Mutating a minibinder against the ferric uptake regulation protein

The target is the bacterial ferric uptake regulation protein.

Target sequence: MPQTEAPGRLQAELLARGVRMTRQRRTILGIIETADQHLDVGMILRKARKADPTIDRVTVYRTIKLLKRHGLVDELDLLHLRGDKHYYERHPQREHLHMACLRCGKVMEFESDLFERLKGQVERDCRFHIIVTRVEMGGYCADCRR

Starting binder sequence: MSEKEIKKMIFEELRKYLKEREFDDVESMQDEVMRFLFENDADEKIAREVSKVLDKYDKMDKRDFLRWLEREIRR

Backbone model:
Amino acid sequence: MPQTEAPGRLQAELLARGVRMTRQRRTILGIIETADQHLDVGMILRKARKADPTIDRVTVYRTIKLLKRHGLVDELDLLHLRGDKHYYERHPQREHLHMACLRCGKVMEFESDLFERLKGQVERDCRFHIIVTRVEMGGYCADCRR
Amino acid sequence: MSEKEIKKMIFEELRKYLKEREFDDVESMQDEVMRFLFENDADEKIAREVSKVLDKYDKMDKRDFLRWLEREIRR
């Protein structure tokens, strides 16, 4: 259980936007902030309840909605390759694409200057201001493509 | 527009949304129900009511939930 630590990035961002911070909200933010994988709501709820059994599903969804509204997390469907669930991750400082293995369901991330150059071209050629970009690719990971 | 009328409208849209969807398991259906409510700005009171129903009937599947929705829409 985290104690007396400096607030994580998500908490600091919400506080800067005037959002009221509760103990339950801090717990959920900590889980999302420190996750080393994409999380669905079931995973978030189970982890949260280990720290605070009073946290319920509604509190988790409210926190996710708040984070989505402020652009602090991304909602991913991963081409529905892992069922109908939705996954959440902290919005990165640099955008990246997600690759999902069609066989084992492993999710990987990739960043490249080419992605930023492509967005620049879109804005110029289409005279369109991009606010959000998501790129998802389905394929076979090294273990599954043999 | 009254709270009751708003609730009925949300439940009618939820019913339409779920009708043509298939789910791998009960948790996936429950997740989609809750996500729908929050994406469509359902009142917290409505969201808590639905959450209680989903939890009360352990493993309430899509058929059972649609039946409950139908009842609520007709009240």

All structures and changes in binding here are computed predictions, not measurements.

1. What does D31N+R48K do to the starting binder? The design scores below it and is dropped. Originally, Asp31 hydrogen-bonds to target Tyr61, and Arg48 forms a salt bridge with target Asp56. The variant cannot be placed reliably, so its contacts are unknown.

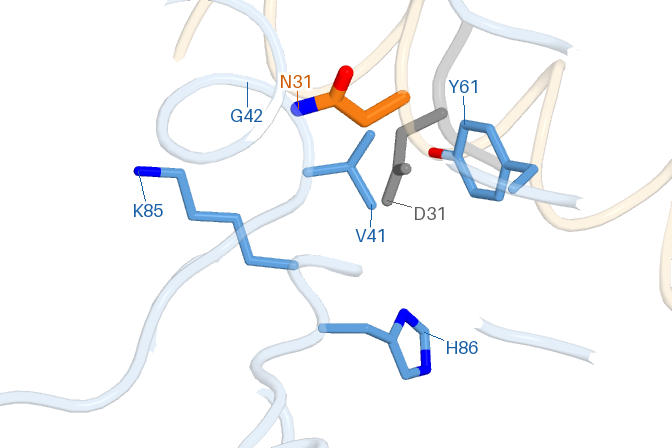
D31N, with the old side chain gray, the new one orange, and target residues including Tyr61 and His86 blue. Here and below, any dashes link polar atoms that lie close in one sampled model; the text counts only contacts that most of the models share.

2. How does E22K+E39R fare? It scores above the start and becomes the parent. Arg39 gives up a salt bridge to target Lys68 but removes a negative charge near target Glu75, possibly easing repulsion. Binder loop position 22 only grazes target Asp84, before and after.

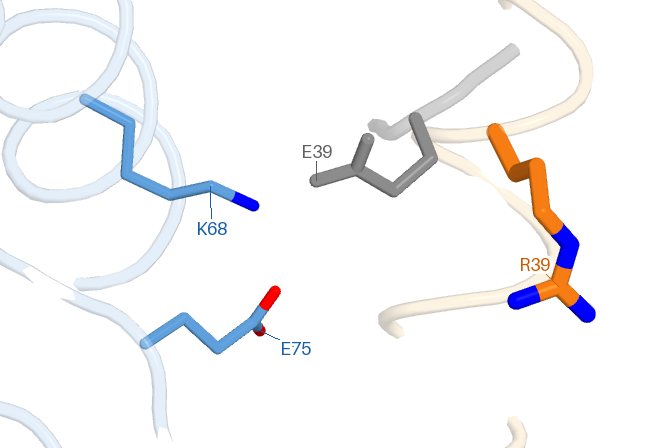
E39R beside target Lys68 and Glu75.

3. What follows from F38R+S51I? The pair is predicted to be very damaging. In the parent, Phe38 rests against target Tyr61 and Arg62, and Ser51 makes a backbone hydrogen bond with target Arg57. Arg38 might repel target Arg62, but the modelled complex is too uncertain to tell.

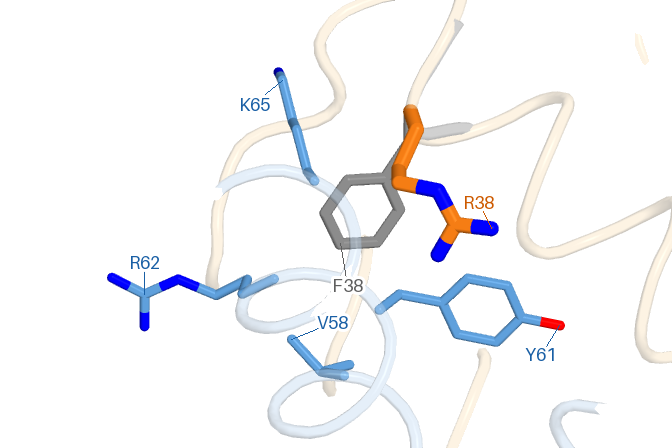
F38R laid onto the parent's pose, near target Tyr61, Arg62 and Lys65.

4. How does D24T+F38V compare? It is a better predicted binder and the new parent. The smaller Val38 still meets target Tyr61 and Arg62, and adds packing and a backbone hydrogen bond with target Lys65. Binder Ala42 and Ala47 also gain contacts, suggesting a closer fit. Thr24 only skims the target, though it may contribute.

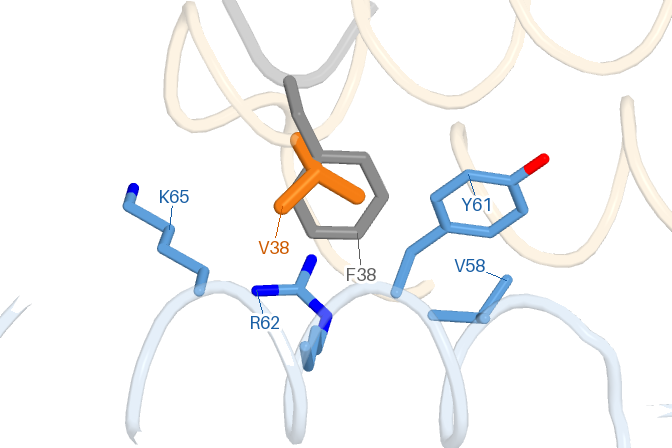
F38V among target Val58, Tyr61, Arg62 and Lys65.

5. What comes of D25L+R39M? The predicted effect is negative. Binder loop position 25 stays marginal, while Met39 settles against target Lys65, which Arg39 only brushed. Binder Met34, however, loses its packing with target Arg57 and Val58, which may outweigh that gain.

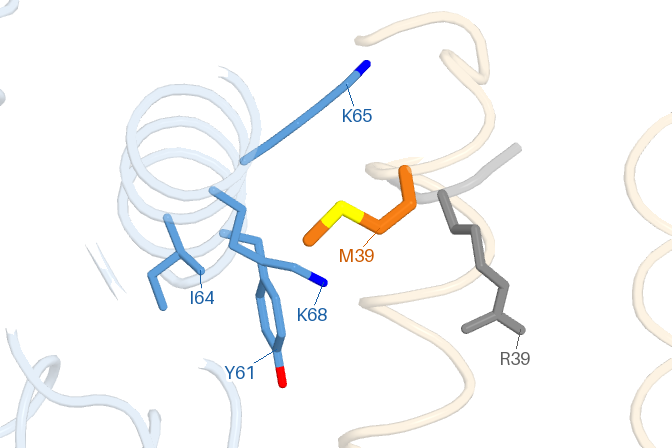
R39M near target Lys65 and Lys68.

6. Where does D31F+S51N stand? It scores below the parent. Phe31 trades a side-chain hydrogen bond to target Tyr61 for packing against target Val41, Gly42, Leu45 and Arg57. Asn51 lacks serine's bond to target Asp56, and binder Glu27 loses its salt bridge to target Lys85. The added packing apparently does not compensate.

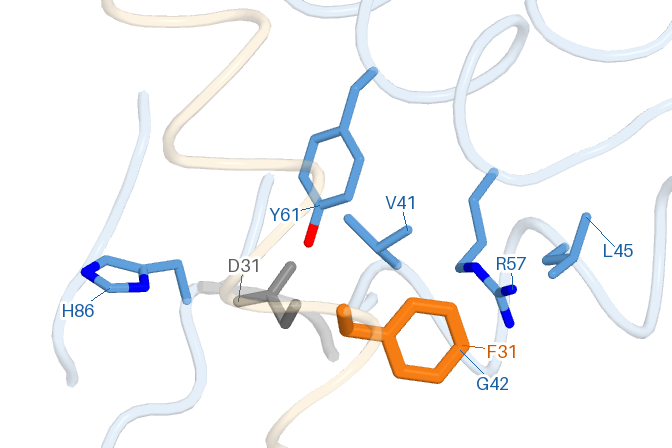
D31F with target Val41, Gly42, Leu45, Arg57 and Tyr61.

7. What about K22N+S28R+E32M+V38N? This is expected to be a much weaker binder. Asn22 makes no lasting contact, while Arg28 and Met32 switch to target loop residues Arg82 and Asp84, respectively. Polar Asn38 keeps target Lys65 but loses Tyr61 and Arg62, a plausible cost that four simultaneous mutations cannot isolate.

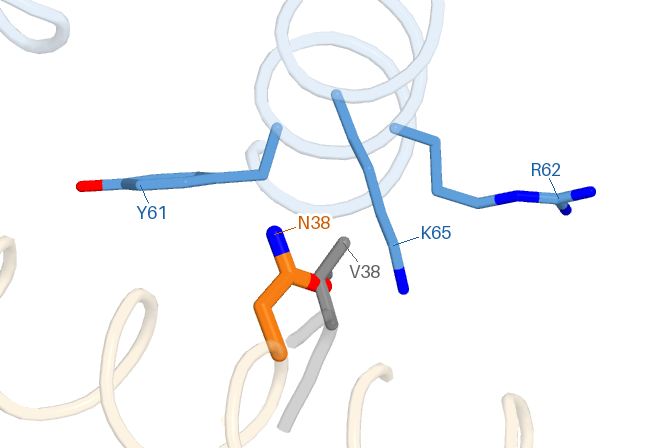
V38N beside target Tyr61, Arg62 and Lys65.

8. What happens with F23R+S28R+Q30W+R48F? The design scores far below the parent, and the binder shifts position. Trp30 leans on target Arg57, but neither new arginine finds a steady partner. Phe48 retains contact with target Val58 yet cannot form the salt bridge to target Asp56, which may help anchor the binder's third helix.

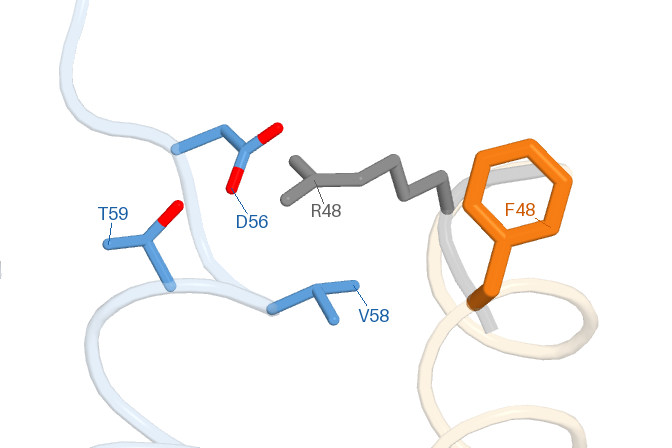
R48F near target Asp56, Val58 and Thr59.

9. How does D31A+L54M turn out? Its predicted effect is strongly negative, and no dependable arrangement emerges. Alanine cannot supply Asp31's side-chain hydrogen bond to target Tyr61. Since Leu54 hardly reaches target Arg57, position 31 is the likelier cause.

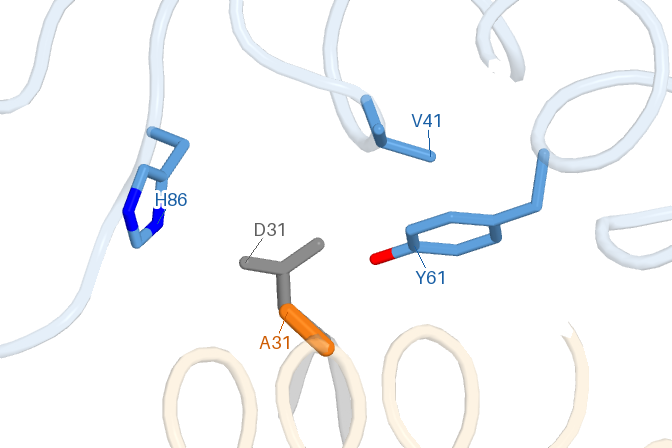
D31A with target Val41, Tyr61 and His86.

10. What does D43L+S51E bring? It gives a far poorer predicted binder. In the parent, Asp43 only grazes target Arg62, while Ser51 hydrogen-bonds to target Asp56 and Arg57. The variant's placement is uncertain, so contacts cannot show which mutation is responsible.

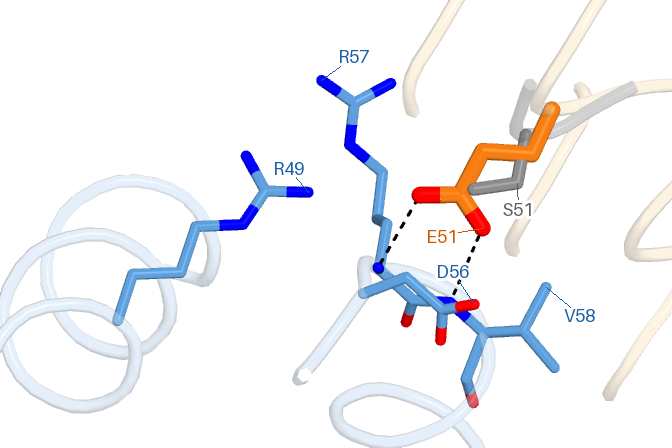
S51E near target Arg49, Asp56, Arg57 and Val58.

11. Does F11L+R39E change the picture? It is predicted to be advantageous and becomes the parent. Arg39 only brushed target Lys65, whereas Glu39 restores the salt bridge to target Lys68. Position 11 stays off the interface. Because the opposite swap at 39 accompanies a gain in design 2, the partner mutations or the changed surroundings probably matter.

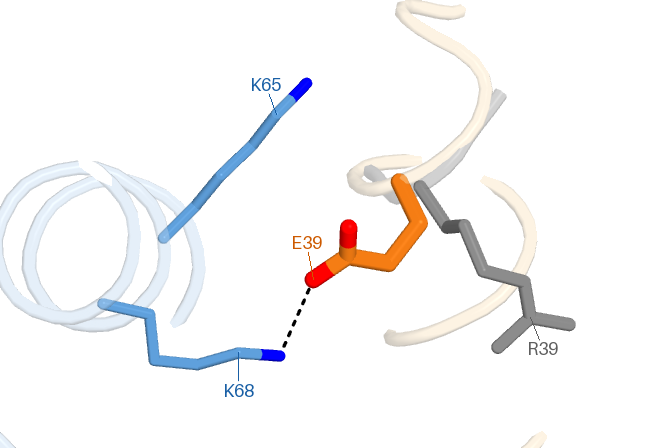
R39E beside target Lys65 and Lys68.

12. What is the effect of K7R+D31N+V33A+S51E? The design scores above the parent and replaces it. Arg7 and Ala33 have no steady target partners. Asn31 hydrogen-bonds to target Arg57 and makes a backbone bond with target Tyr61. Glu51 gives up serine's bond to target Asp56 and sits near its like charge, but grips target Arg57 through a salt bridge and a backbone hydrogen bond. D31N and S51E each appear in a poorer design earlier, so a combination's result is no verdict on each member.

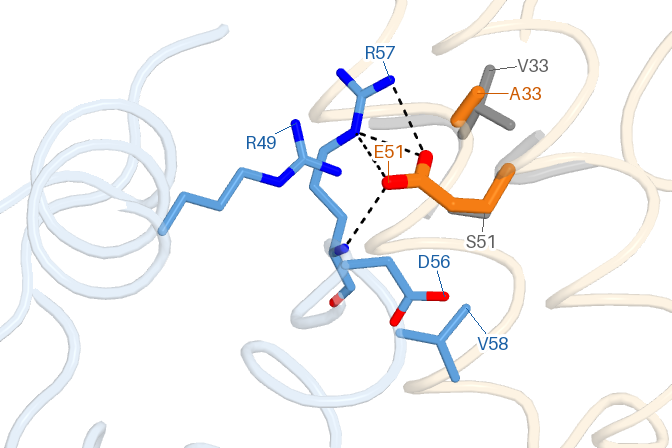
S51E+V33A, with target Arg49, Asp56, Arg57 and Val58.

13. How does N31D+E39K fare? It is expected to be a much weaker binder, even though Asp31 forms a salt bridge with target Arg57. Lys39 loses glutamate's bonds to target Lys65 and Lys68, and binder Thr24 lets go of target Asp84. Positive charge near those lysines may suit this parent poorly.

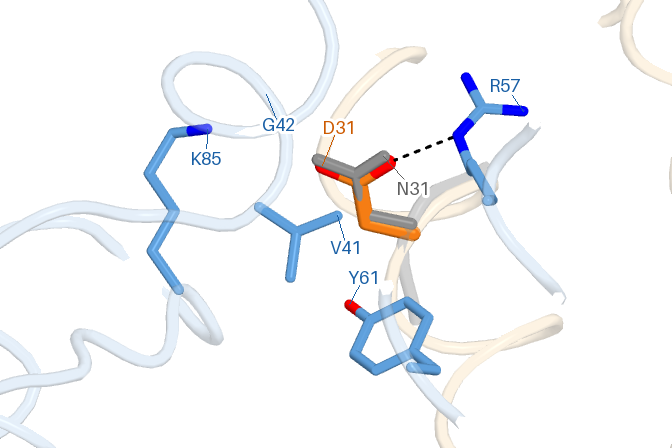
N31D near target Arg57 and Tyr61.

14. What results from N31Y+R48Q? The pair is predicted to be severely damaging. Tyr31 finds the same packing partners as Phe31 earlier but loses the hydrogen bond to target Arg57. Gln48 forfeits arginine's bonds to target Asp56 and Thr59 and scarcely reaches target Val58. Again, aromatic packing seems a poor exchange for polar contacts.

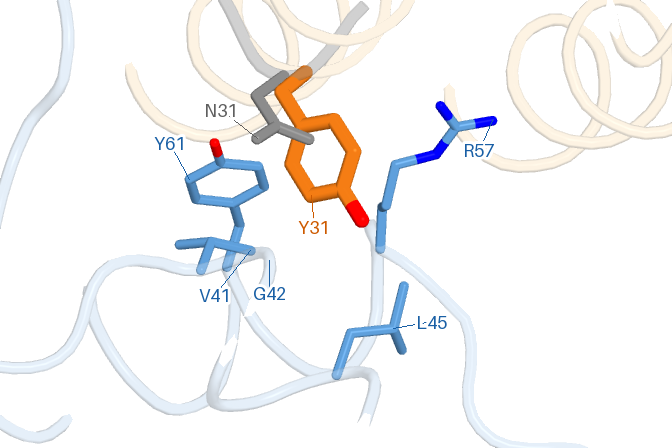
N31Y among target Val41, Gly42, Leu45, Arg57 and Tyr61.

15. Where does Q30W+E51Y land? It scores far below the parent. Trp30 loses glutamine's hydrogen bond to target Arg57, while Tyr51 keeps glutamate's packing but not its salt bridge or backbone bond to that arginine. Both losses suggest that target Arg57 needs polar partners more than bulk.

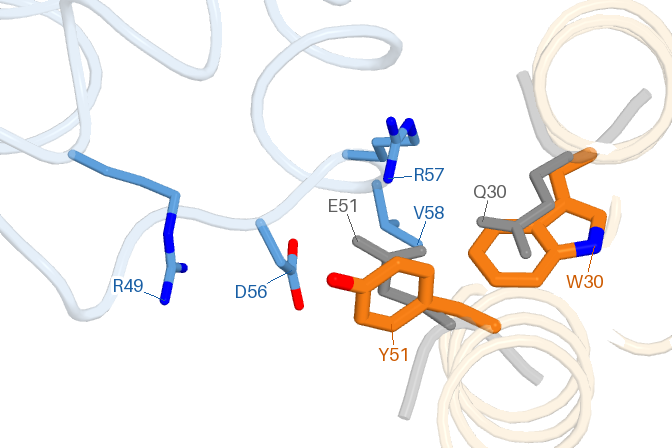
E51Y+Q30W, with target Asp56, Arg57 and Val58.

16. What does E32Q+V38E do? The predicted effect is strongly negative. Gln32 keeps a hydrogen bond to target His86 and adds one to target Asp84, and Glu38 gains a salt bridge with target Lys65. Contact between position 38 and target Val58 disappears, as does binder Glu39's backbone bond with target Lys65, but the contacts do not readily explain so large a drop.

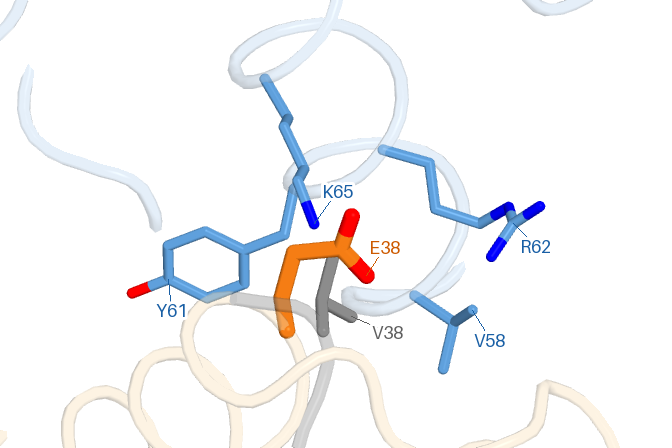
V38E among target Val58, Tyr61, Arg62 and Lys65.

17. How does E3L+N31D+E39R+E51Q compare? It is a much poorer predicted binder. Leu3 is off the interface, and Asp31 pairs with target Arg57. Gln51, however, loses the salt bridge and backbone bond to that arginine, and Arg39 loses the bridge to target Lys68. Removing these two glutamates plausibly drives the decline.

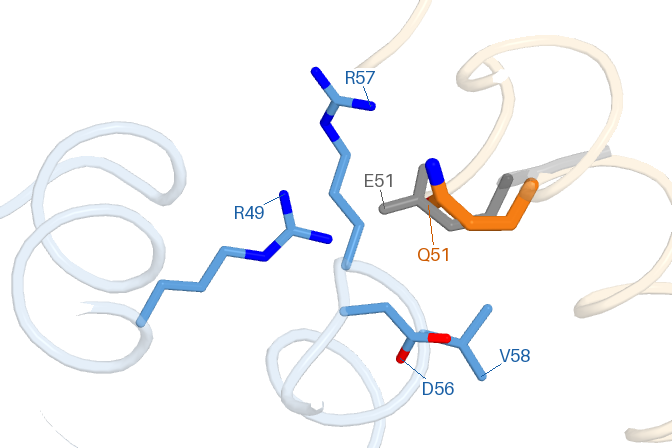
E51Q near target Arg49, Asp56, Arg57 and Val58.

18. What happens with R35N+V38W? The design scores far below the parent and has no trustworthy bound position. Asparagine cannot reproduce Arg35's salt bridge to target Glu75, and tryptophan may be too large for Val38's place against target Val58, Tyr61 and Arg62.

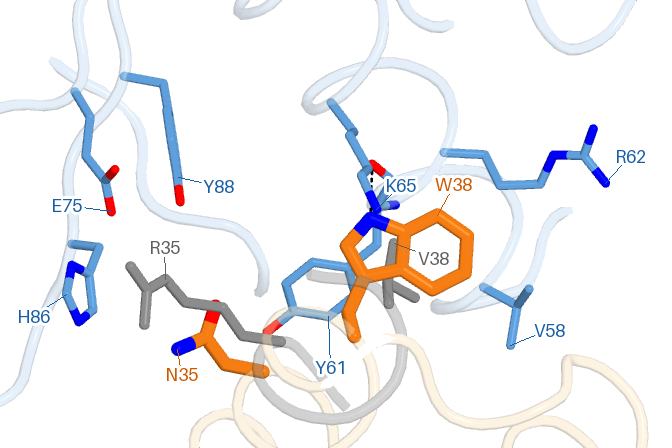
V38W+R35N, with target Tyr61, Arg62, Glu75 and His86.

Design 12 is the best overall and is expected to be a far stronger binder than the start. It carries K7R+F11L+E22K+D24T+D31N+V33A+F38V+S51E, with position 39 back at glutamate.

Final binder sequence: MSEKEIRKMILEELRKYLKERKFTDVESMQNEAMRFLVENDADEKIAREVEKVLDKYDKMDKRDFLRWLEREIRR

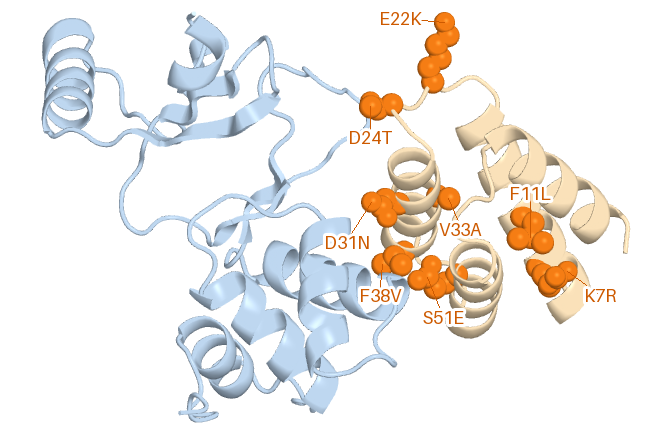
The final complex, with the target pale blue, the binder pale orange and side chains that differ from the start as orange spheres.

The predictions favor a binder whose second and third helices surround a small nonpolar patch with matched polar groups. Binder Met34 and a compact Val38 cover target Tyr61 and its neighbors, while binder Gln30, Asn31 and Glu51 converge on target Arg57. Acidic binder residues Glu27, Glu39, Asp41, Glu44 and Asp55 meet target Arg46, Lys68, Lys65, Arg62 and Arg49, respectively. Binder Arg35 and Arg48 answer target Glu75 and Asp56, and binder Thr24, Ser28 and Glu32 hydrogen-bond to the target loop from Asp84 to His86.

In the binder, the predictions disfavor bulky or polar residues at 38, aromatics or alanine at 31, tryptophan at 30, and the loss of either anchoring arginine. Once Asn31 and Glu51 are in place, they also favor keeping the glutamates at 39 and 51. Every design changes several residues together, so each of these preferences is an inference.